Edits to a minibinder against YhbY

The target was the ribosome assembly RNA-binding protein YhbY from Bacillota.

Target sequence: MLTGKQKKYLRGLATKMAPVLQVGKSGISDNVIKQLEETLIARELLKVRVLPNCPVEVSDVASILSERTQSEIVQVIGRNVVFYRRKMEVGDQKSDA

Starting binder sequence: SKMKRLLKLFKKIINKLKEKGYTNEAEQYEETLEIFEPPIEEELTEVVMEYIEDIFIEYPEVVDEEDREEYYRIKALKQ

Computed backbone of the complex, before any changes:
């Protein structure tokens, strides 16, 4: 569970990030959910862009993807959505590599 | 500079969001100004342009024709 201060910090980091995936005219598909899940395994913070041709409203994309991937919404800004999900490492520690 | 003109327009648009009652949205955009000032010049121009274009799409009634024309005039600048 992120505090408001933690979310503000994460929003700052996310501003400079490029989207890692885009949600387009097909809307929220199983493939989109799979891609988001795979990316969340690799990194804790990521940005998704909802293309203008997406039939689903940006806020609904945010809510649906958050629920389906068990991630927190850090930001919904314009047509970008920023998600956070902390990584669960074996032994409760993240790799230092 | 292109970035200075873009930031001036962006701030104007943020104020118009506030005038139309999109206060939370405006505050989110306002928060990003901390990152752009002091500017990390050209790399962040694309972020500001993306934000303005998203506002055009999401809040079309916020931005009048004059501001849209100014935006595309700025976007056409290269140096």
């Amino acid at each position: 569970m992120l505090t408001g201060k933690q979310k503000k910090y994460l929003r700052g980091l996310a501003t400079k990030m490029a989207p890692v995936l885009q949600v387009g005219k097909s809307g929220i598909s199983d493939n989109v959910i799979k891609q988001l899940e795979e990316t969340l395994i690799a990194r804790e913070l990521l940005k998704v862009r909802v293309l203008p041709n997406c039939p689903v409203e940006v806020s609904d994309v945010a809510s649906i993807l958050s629920e389906r991937t068990q991630s927190e919404i850090v930001q919904v800004i314009g047509r970008n959505v920023v998600f956070y999900r902390r990584k669960m490492e074996v032994g409760d520690q993240k790799s230092d590599a | 500079s292109k970035m200075k003109r873009l930031l001036k327009l962006f701030k104007k648009i943020i104020n118009k969001l506030k005038e139309k009652g999109y206060t939370n949205e405006a505050e989110q955009y306002e928060e990003t100004l901390e990152i752009f000032e002091p500017p990390i010049e050209e790399e962040l121009t694309e972020v500001v342009m993306e934000y303005i274009e998203d506002i055009f799409i999401e809040y079309p009634e916020v931005v009048d024709e004059e501001d849209r024309e100014e935006y595309y005039r700025i976007k056409a600048l290269k140096q």

All structures and binding outcomes described here were computed, and none was measured in an experiment.

The first mutant, E31Y in the binder's second helix, was predicted to be neutral. E31 had formed salt bridges with target K8 and R11, whereas the tyrosine lay against K8 and hydrogen-bonded to its backbone. Binder V47 also came into contact with target T15. The new contacts may have roughly offset the lost charge pairs. The starting design remained the template, the best design so far on which each mutant was built.

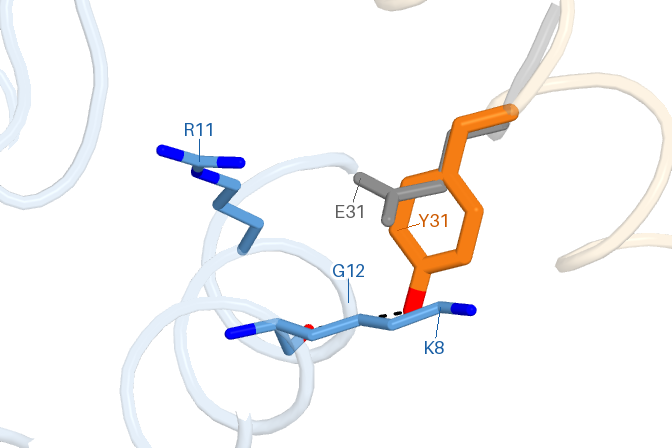
E31Y is shown with target K8, R11 and G12; in the close-ups, the old side chain is gray, the new one orange and the target's residues blue. Throughout, dashed lines are the polar contacts of just the one model drawn; the text goes by what most predictions agree on, which may be fewer bonds.

Y29R, in the same helix, was predicted to bind worse than the template. The tyrosine had rested on target I77 and made a hydrogen bond to the backbone of G78, but the mutant could not be placed on the target with confidence. Arginine probably made a poor substitute for an aromatic ring on this hydrophobic spot.

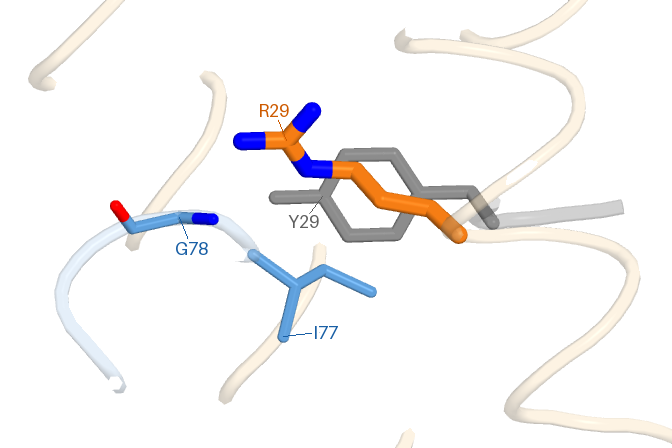
Y29R is shown with target I77 and G78, the mutant overlaid on the template's pose.

The combination T45L+E50Q+I57E, all in the third helix, was computed to be unfavorable. Binder T45 had made no consistent contact, E50 had paired with target R49 and hydrogen-bonded to N80, and I57 had leaned on target R79. The mutant gave no reliable binding geometry, and the loss could not be assigned to any one edit.

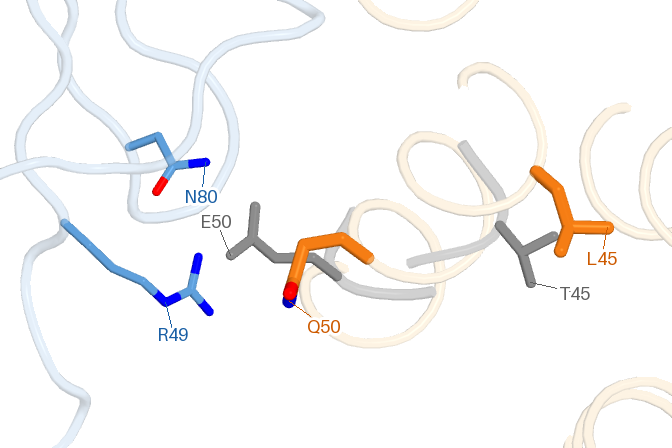
The E50Q and T45L edits are shown with target R49 and N80.

I57E alone was also predicted to diminish binding, and its placement was again uncertain. Although glutamate could in principle pair with target R79, the isoleucine's nonpolar contact with that arginine appeared to be more useful. This edit was thus enough to cause a loss without the other two.

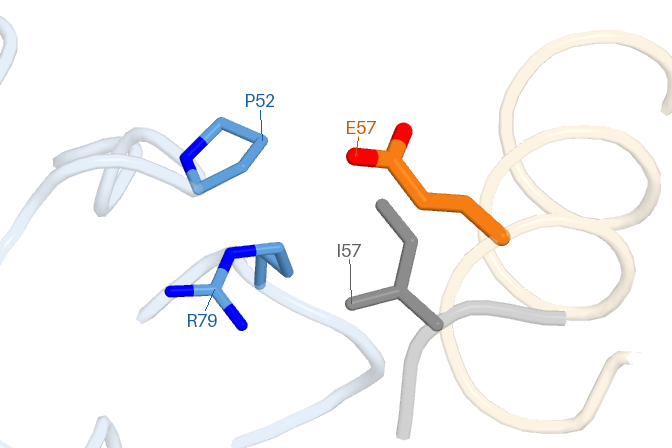
I57E is shown with target P52 and R79.

D54W, in the third helix, was predicted to be deleterious. The aspartate had formed a salt bridge with target R49, sat against G78 and R79, and hydrogen-bonded to the R79 backbone. No dependable complex emerged with tryptophan, which lacks the charge and was probably too bulky to fit so close to the target's loop.

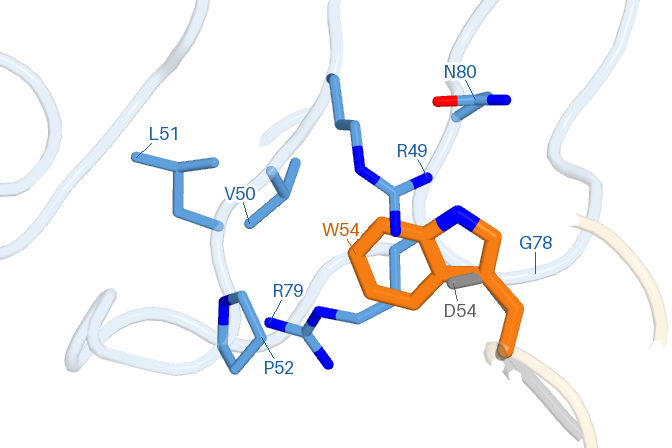
D54W is shown overlaid on the template's pose, with target residues including R49, G78, R79 and N80.

E34Q, in the second helix, was computed to be unfavorable. The glutamate had made a salt bridge with K8 on a target helix, and the mutant's binding mode was unresolved. Because glutamine has nearly the same shape, the missing charge was the likeliest cause.

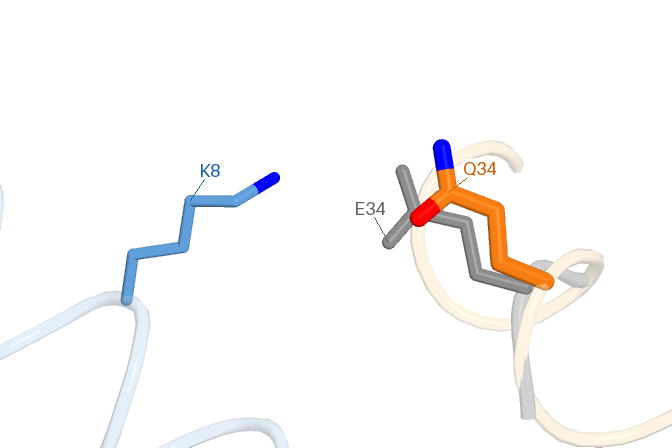
E34Q is shown with target K8, the mutant superimposed on the template's pose.

The mutant I35S+I57K+E58A was predicted to bind worse. In the template, I35 of the second helix had covered target G12, T15 and K16, while I57 and E58 of the third helix had both touched target R79, E58 through a salt bridge as well. The mutant could not be docked reliably. Reduced nonpolar surface and a lysine near R79 were both plausible causes, but the edits were not separated.

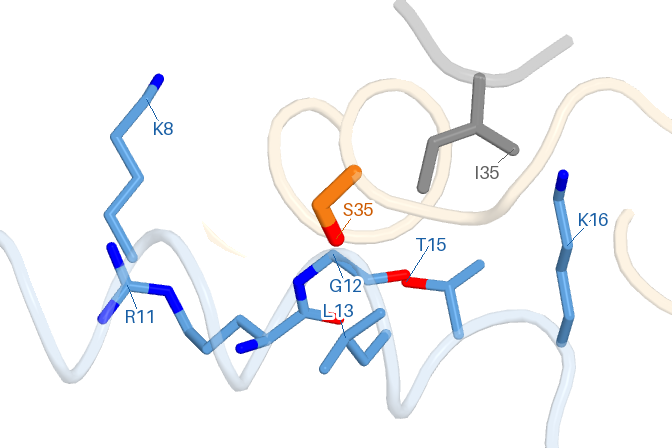
I35S is shown on the template's pose, with target residues including G12, T15 and K16.

E58M was predicted to boost binding by a large margin. The glutamate's salt bridge with target R79 disappeared, but methionine kept contact with that residue and extended to G78. Binder V47 also gained a contact with target T15. A flexible nonpolar side chain may have covered the glycine and the aliphatic part of the arginine well enough to outweigh an exposed charge pair. This mutant became the template.

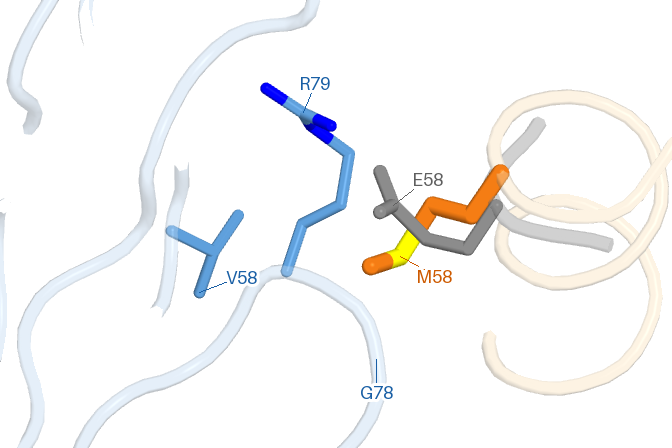
E58M is shown with target V58, G78 and R79.

I35V was computed to be favorable. In the current template, the isoleucine had touched only target G12, whereas valine met G12, T15 and K16. Glycine leaves a shallow patch on a helix surface, and the shorter, still hydrophobic side chain may have let the binder settle more closely against it. The edit was carried forward alongside E58M.

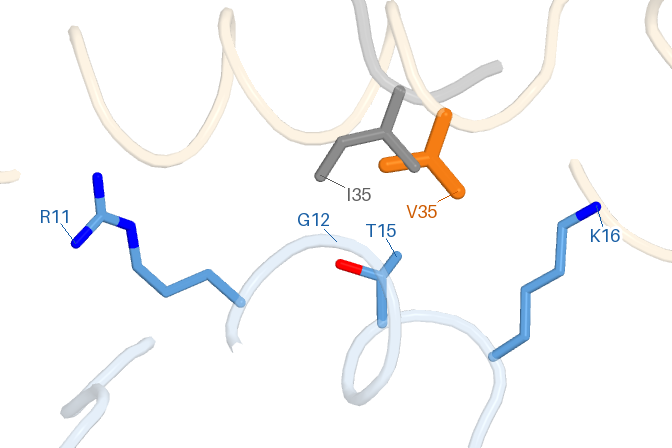
I35V is shown with target R11, G12, T15 and K16.

E50Q by itself was predicted to bind much worse. Glutamine preserved both the packing against target R49 and the hydrogen bond to N80, but it could not form the salt bridge with R49. That charge pair was apparently important in this template, where nothing was gained to replace it, and the edit was not kept.

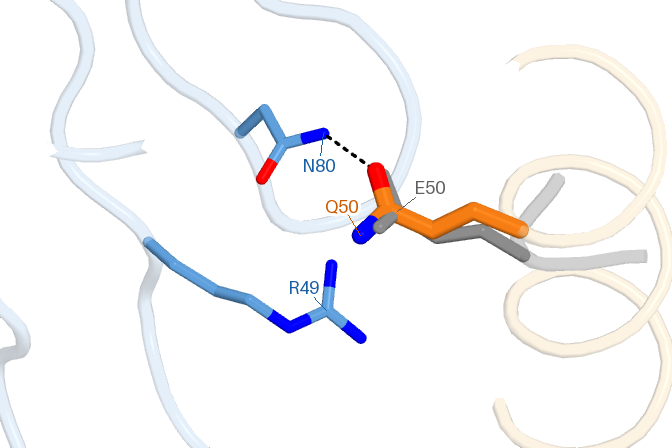
E50Q is shown with target R49 and N80.

F36R, in the second helix, was predicted to be strongly deleterious. The phenylalanine had lain against target T15 and K16, and with arginine there was no trustworthy model of the complex. The edit removed a broad hydrophobic face and put a positive charge near a lysine, either of which could have disturbed the fit.

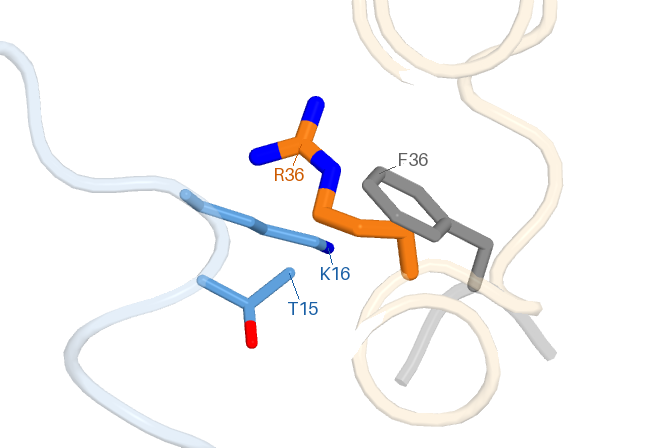
F36R is shown with target T15 and K16, the mutant laid over the template's pose.

L44N+V47Q+E50Q was predicted to be beneficial. Binder position 44, in a loop, made no lasting contact before or after the change. In the third helix, V47 had only grazed target T15, whereas Q47 reached target K16 and M17. Binder Q50 again lacked the salt bridge but kept the other contacts with target R49 and N80. In addition, binder Y51 gained hydrogen bonds to target K47 and the backbone of T15. Since E50Q alone had been unfavorable, the gain presumably depended on L44N, V47Q or the combination, with the new contacts perhaps making up for the lost charge. All three edits entered the template.

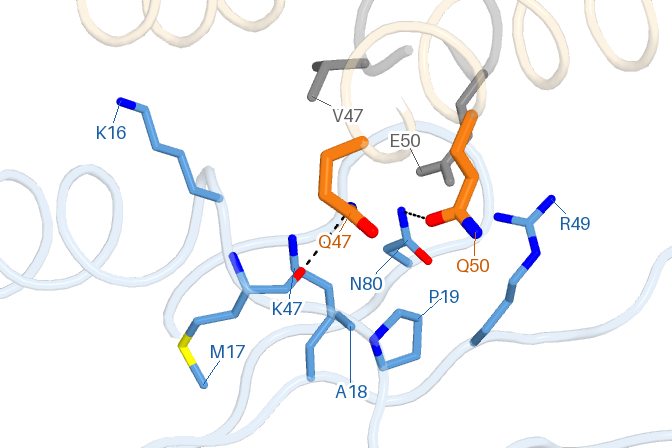
The E50Q and V47Q edits are shown with target residues including K16, M17, K47, R49 and N80.

Y59D, in the loop after the third helix, was predicted to diminish binding sharply. Neither residue touched the target consistently, but the interface shifted elsewhere. Binder Q47 left target K16 and M17, and binder M58 left target G78. A new salt bridge from binder E31 to target K8 and a hydrogen bond from binder Q47 to target K47 evidently did not compensate. The tyrosine may have supported the binder's own structure, although the contacts did not establish this.

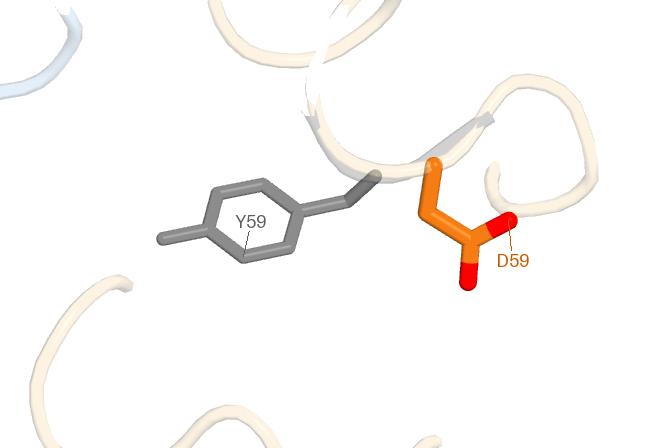
Y59D is shown with no target residue near enough to be drawn.

D54E was computed to be highly unfavorable, and the binder's position on the target became uncertain. The edit kept the negative charge and added only a methylene group. As with tryptophan, the result suggested a tight geometric requirement: aspartate seemed to have the length needed to engage target R49 and the R79 backbone together.

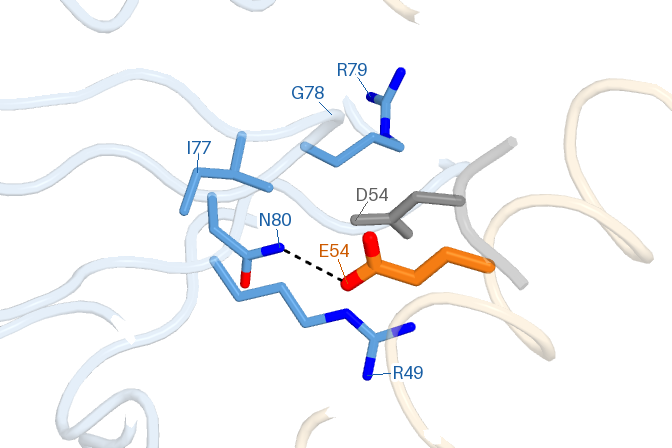
D54E is shown with target R49, I77, G78, R79 and N80.

E31D+T32I+F36L, all in the second helix, was predicted to bind far worse. The shorter D31 lost the salt bridge that E31 had made with target R11. I32 kept the threonine's contact with target T15 and added I77, while L36 still touched target T15 and K16. Elsewhere, binder N44 reached target K16, but binder V35 and E43 lost their contacts with that lysine, and binder Q50 lost its hydrogen bond to target N80. The loss could not be apportioned among the edits from this mutant.

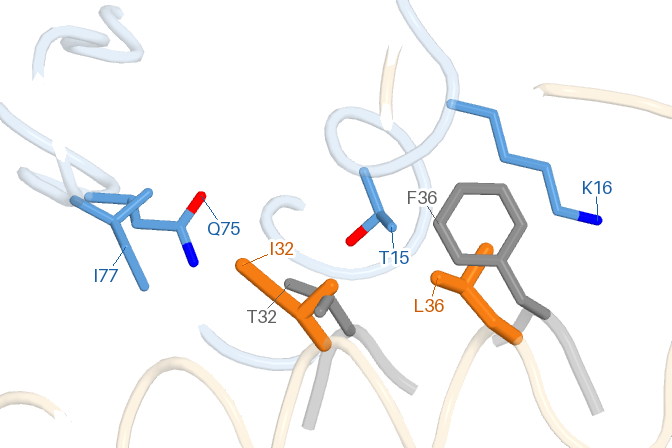
The T32I and F36L edits are shown with target T15, K16, Q75 and I77.

D54H was predicted to be markedly deleterious and yielded no well-defined complex. Histidine is larger than aspartate and mostly uncharged, so it was unlikely to reproduce the interactions with target R49 and the G78–R79 loop. Together with D54W and D54E, this suggested that the position needed a side chain both short and acidic.

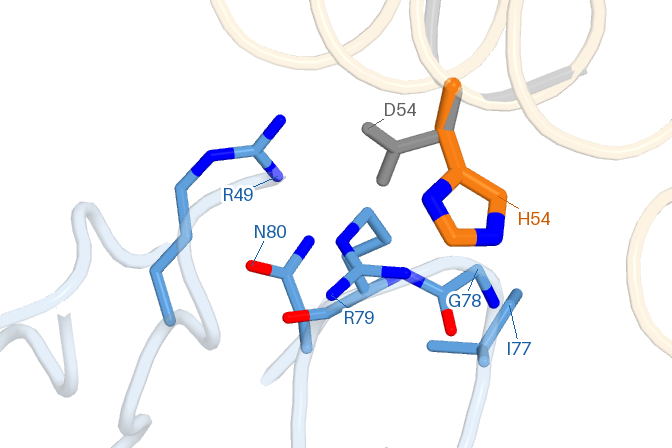
D54H is shown superimposed on the template's pose, with target R49, I77, G78, R79 and N80.

F36L alone was predicted to diminish binding greatly. Leucine touched the same target residues as phenylalanine, T15 and K16, yet binder V35 and Q47 no longer packed against K16, and binder E43 lost its salt bridge to it. Binder T32 gained contact with target I77, and binder Q47 a hydrogen bond to the target's T15 backbone, without an overall benefit. The aromatic ring may have held the surroundings of K16 in order, a role that neither leucine nor arginine appeared to fill. This edit could also have accounted for much of the loss in E31D+T32I+F36L.

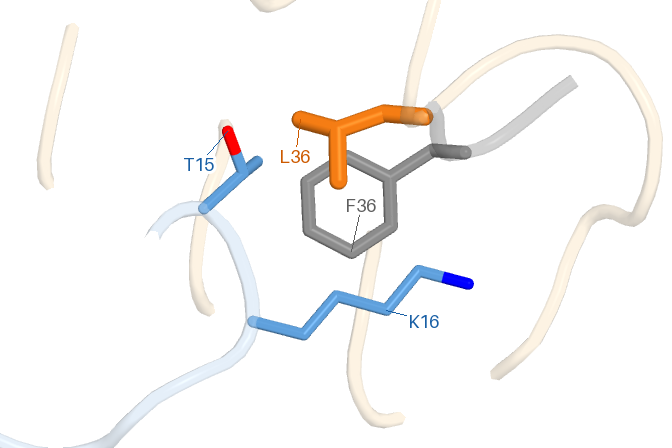
F36L is shown with target T15 and K16.

The best design overall carried I35V+L44N+V47Q+E50Q+E58M. It was predicted to bind far better than the starting design, and its interface was modelled with confidence.

Final binder sequence: SKMKRLLKLFKKIINKLKEKGYTNEAEQYEETLEVFEPPIEEENTEQVMQYIEDIFIMYPEVVDEEDREEYYRIKALKQ

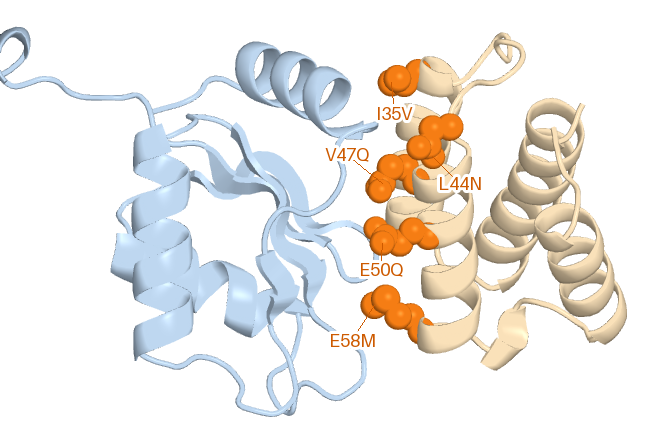
The whole final complex is shown with the target in pale blue, the binder in pale orange and the side chains that differ from the start as orange spheres.

Taken together, the predictions favored a binder that covered two regions of YhbY. Around target T15, K16 and M17, they favored a small hydrophobic valine at binder position 35 and an aromatic phenylalanine at 36, accompanied by T32, Q47 and a salt bridge from E43 to target K16. Binder E31 paired with target R11, although tyrosine had served about equally well in the starting design. Glutamate was preferred to glutamine at position 34 in that design, even though its salt bridge was absent from the final model.

Around target R49 and V76 to N80, the predictions favored a short acid at binder position 54, tyrosine at 29, and nonpolar side chains at 57 and 58, with methionine at 58 giving the largest predicted gain. Binder Q28 hydrogen-bonded to the target's V76 backbone, and binder Y51 linked the two regions through target T15, K47 and I77, though neither was varied. Glutamine at binder position 50 was favored only in the company of N44 and Q47.

The predictions argued against enlarging binder D54, replacing the rings of Y29 or F36, putting glutamate at 57, or changing Y59 to aspartate despite its lack of steady target contact. Although the target surface was rich in lysine and arginine, added negative charge was not a general route to better predicted binding: acids were favored at particular positions, and close nonpolar packing at others.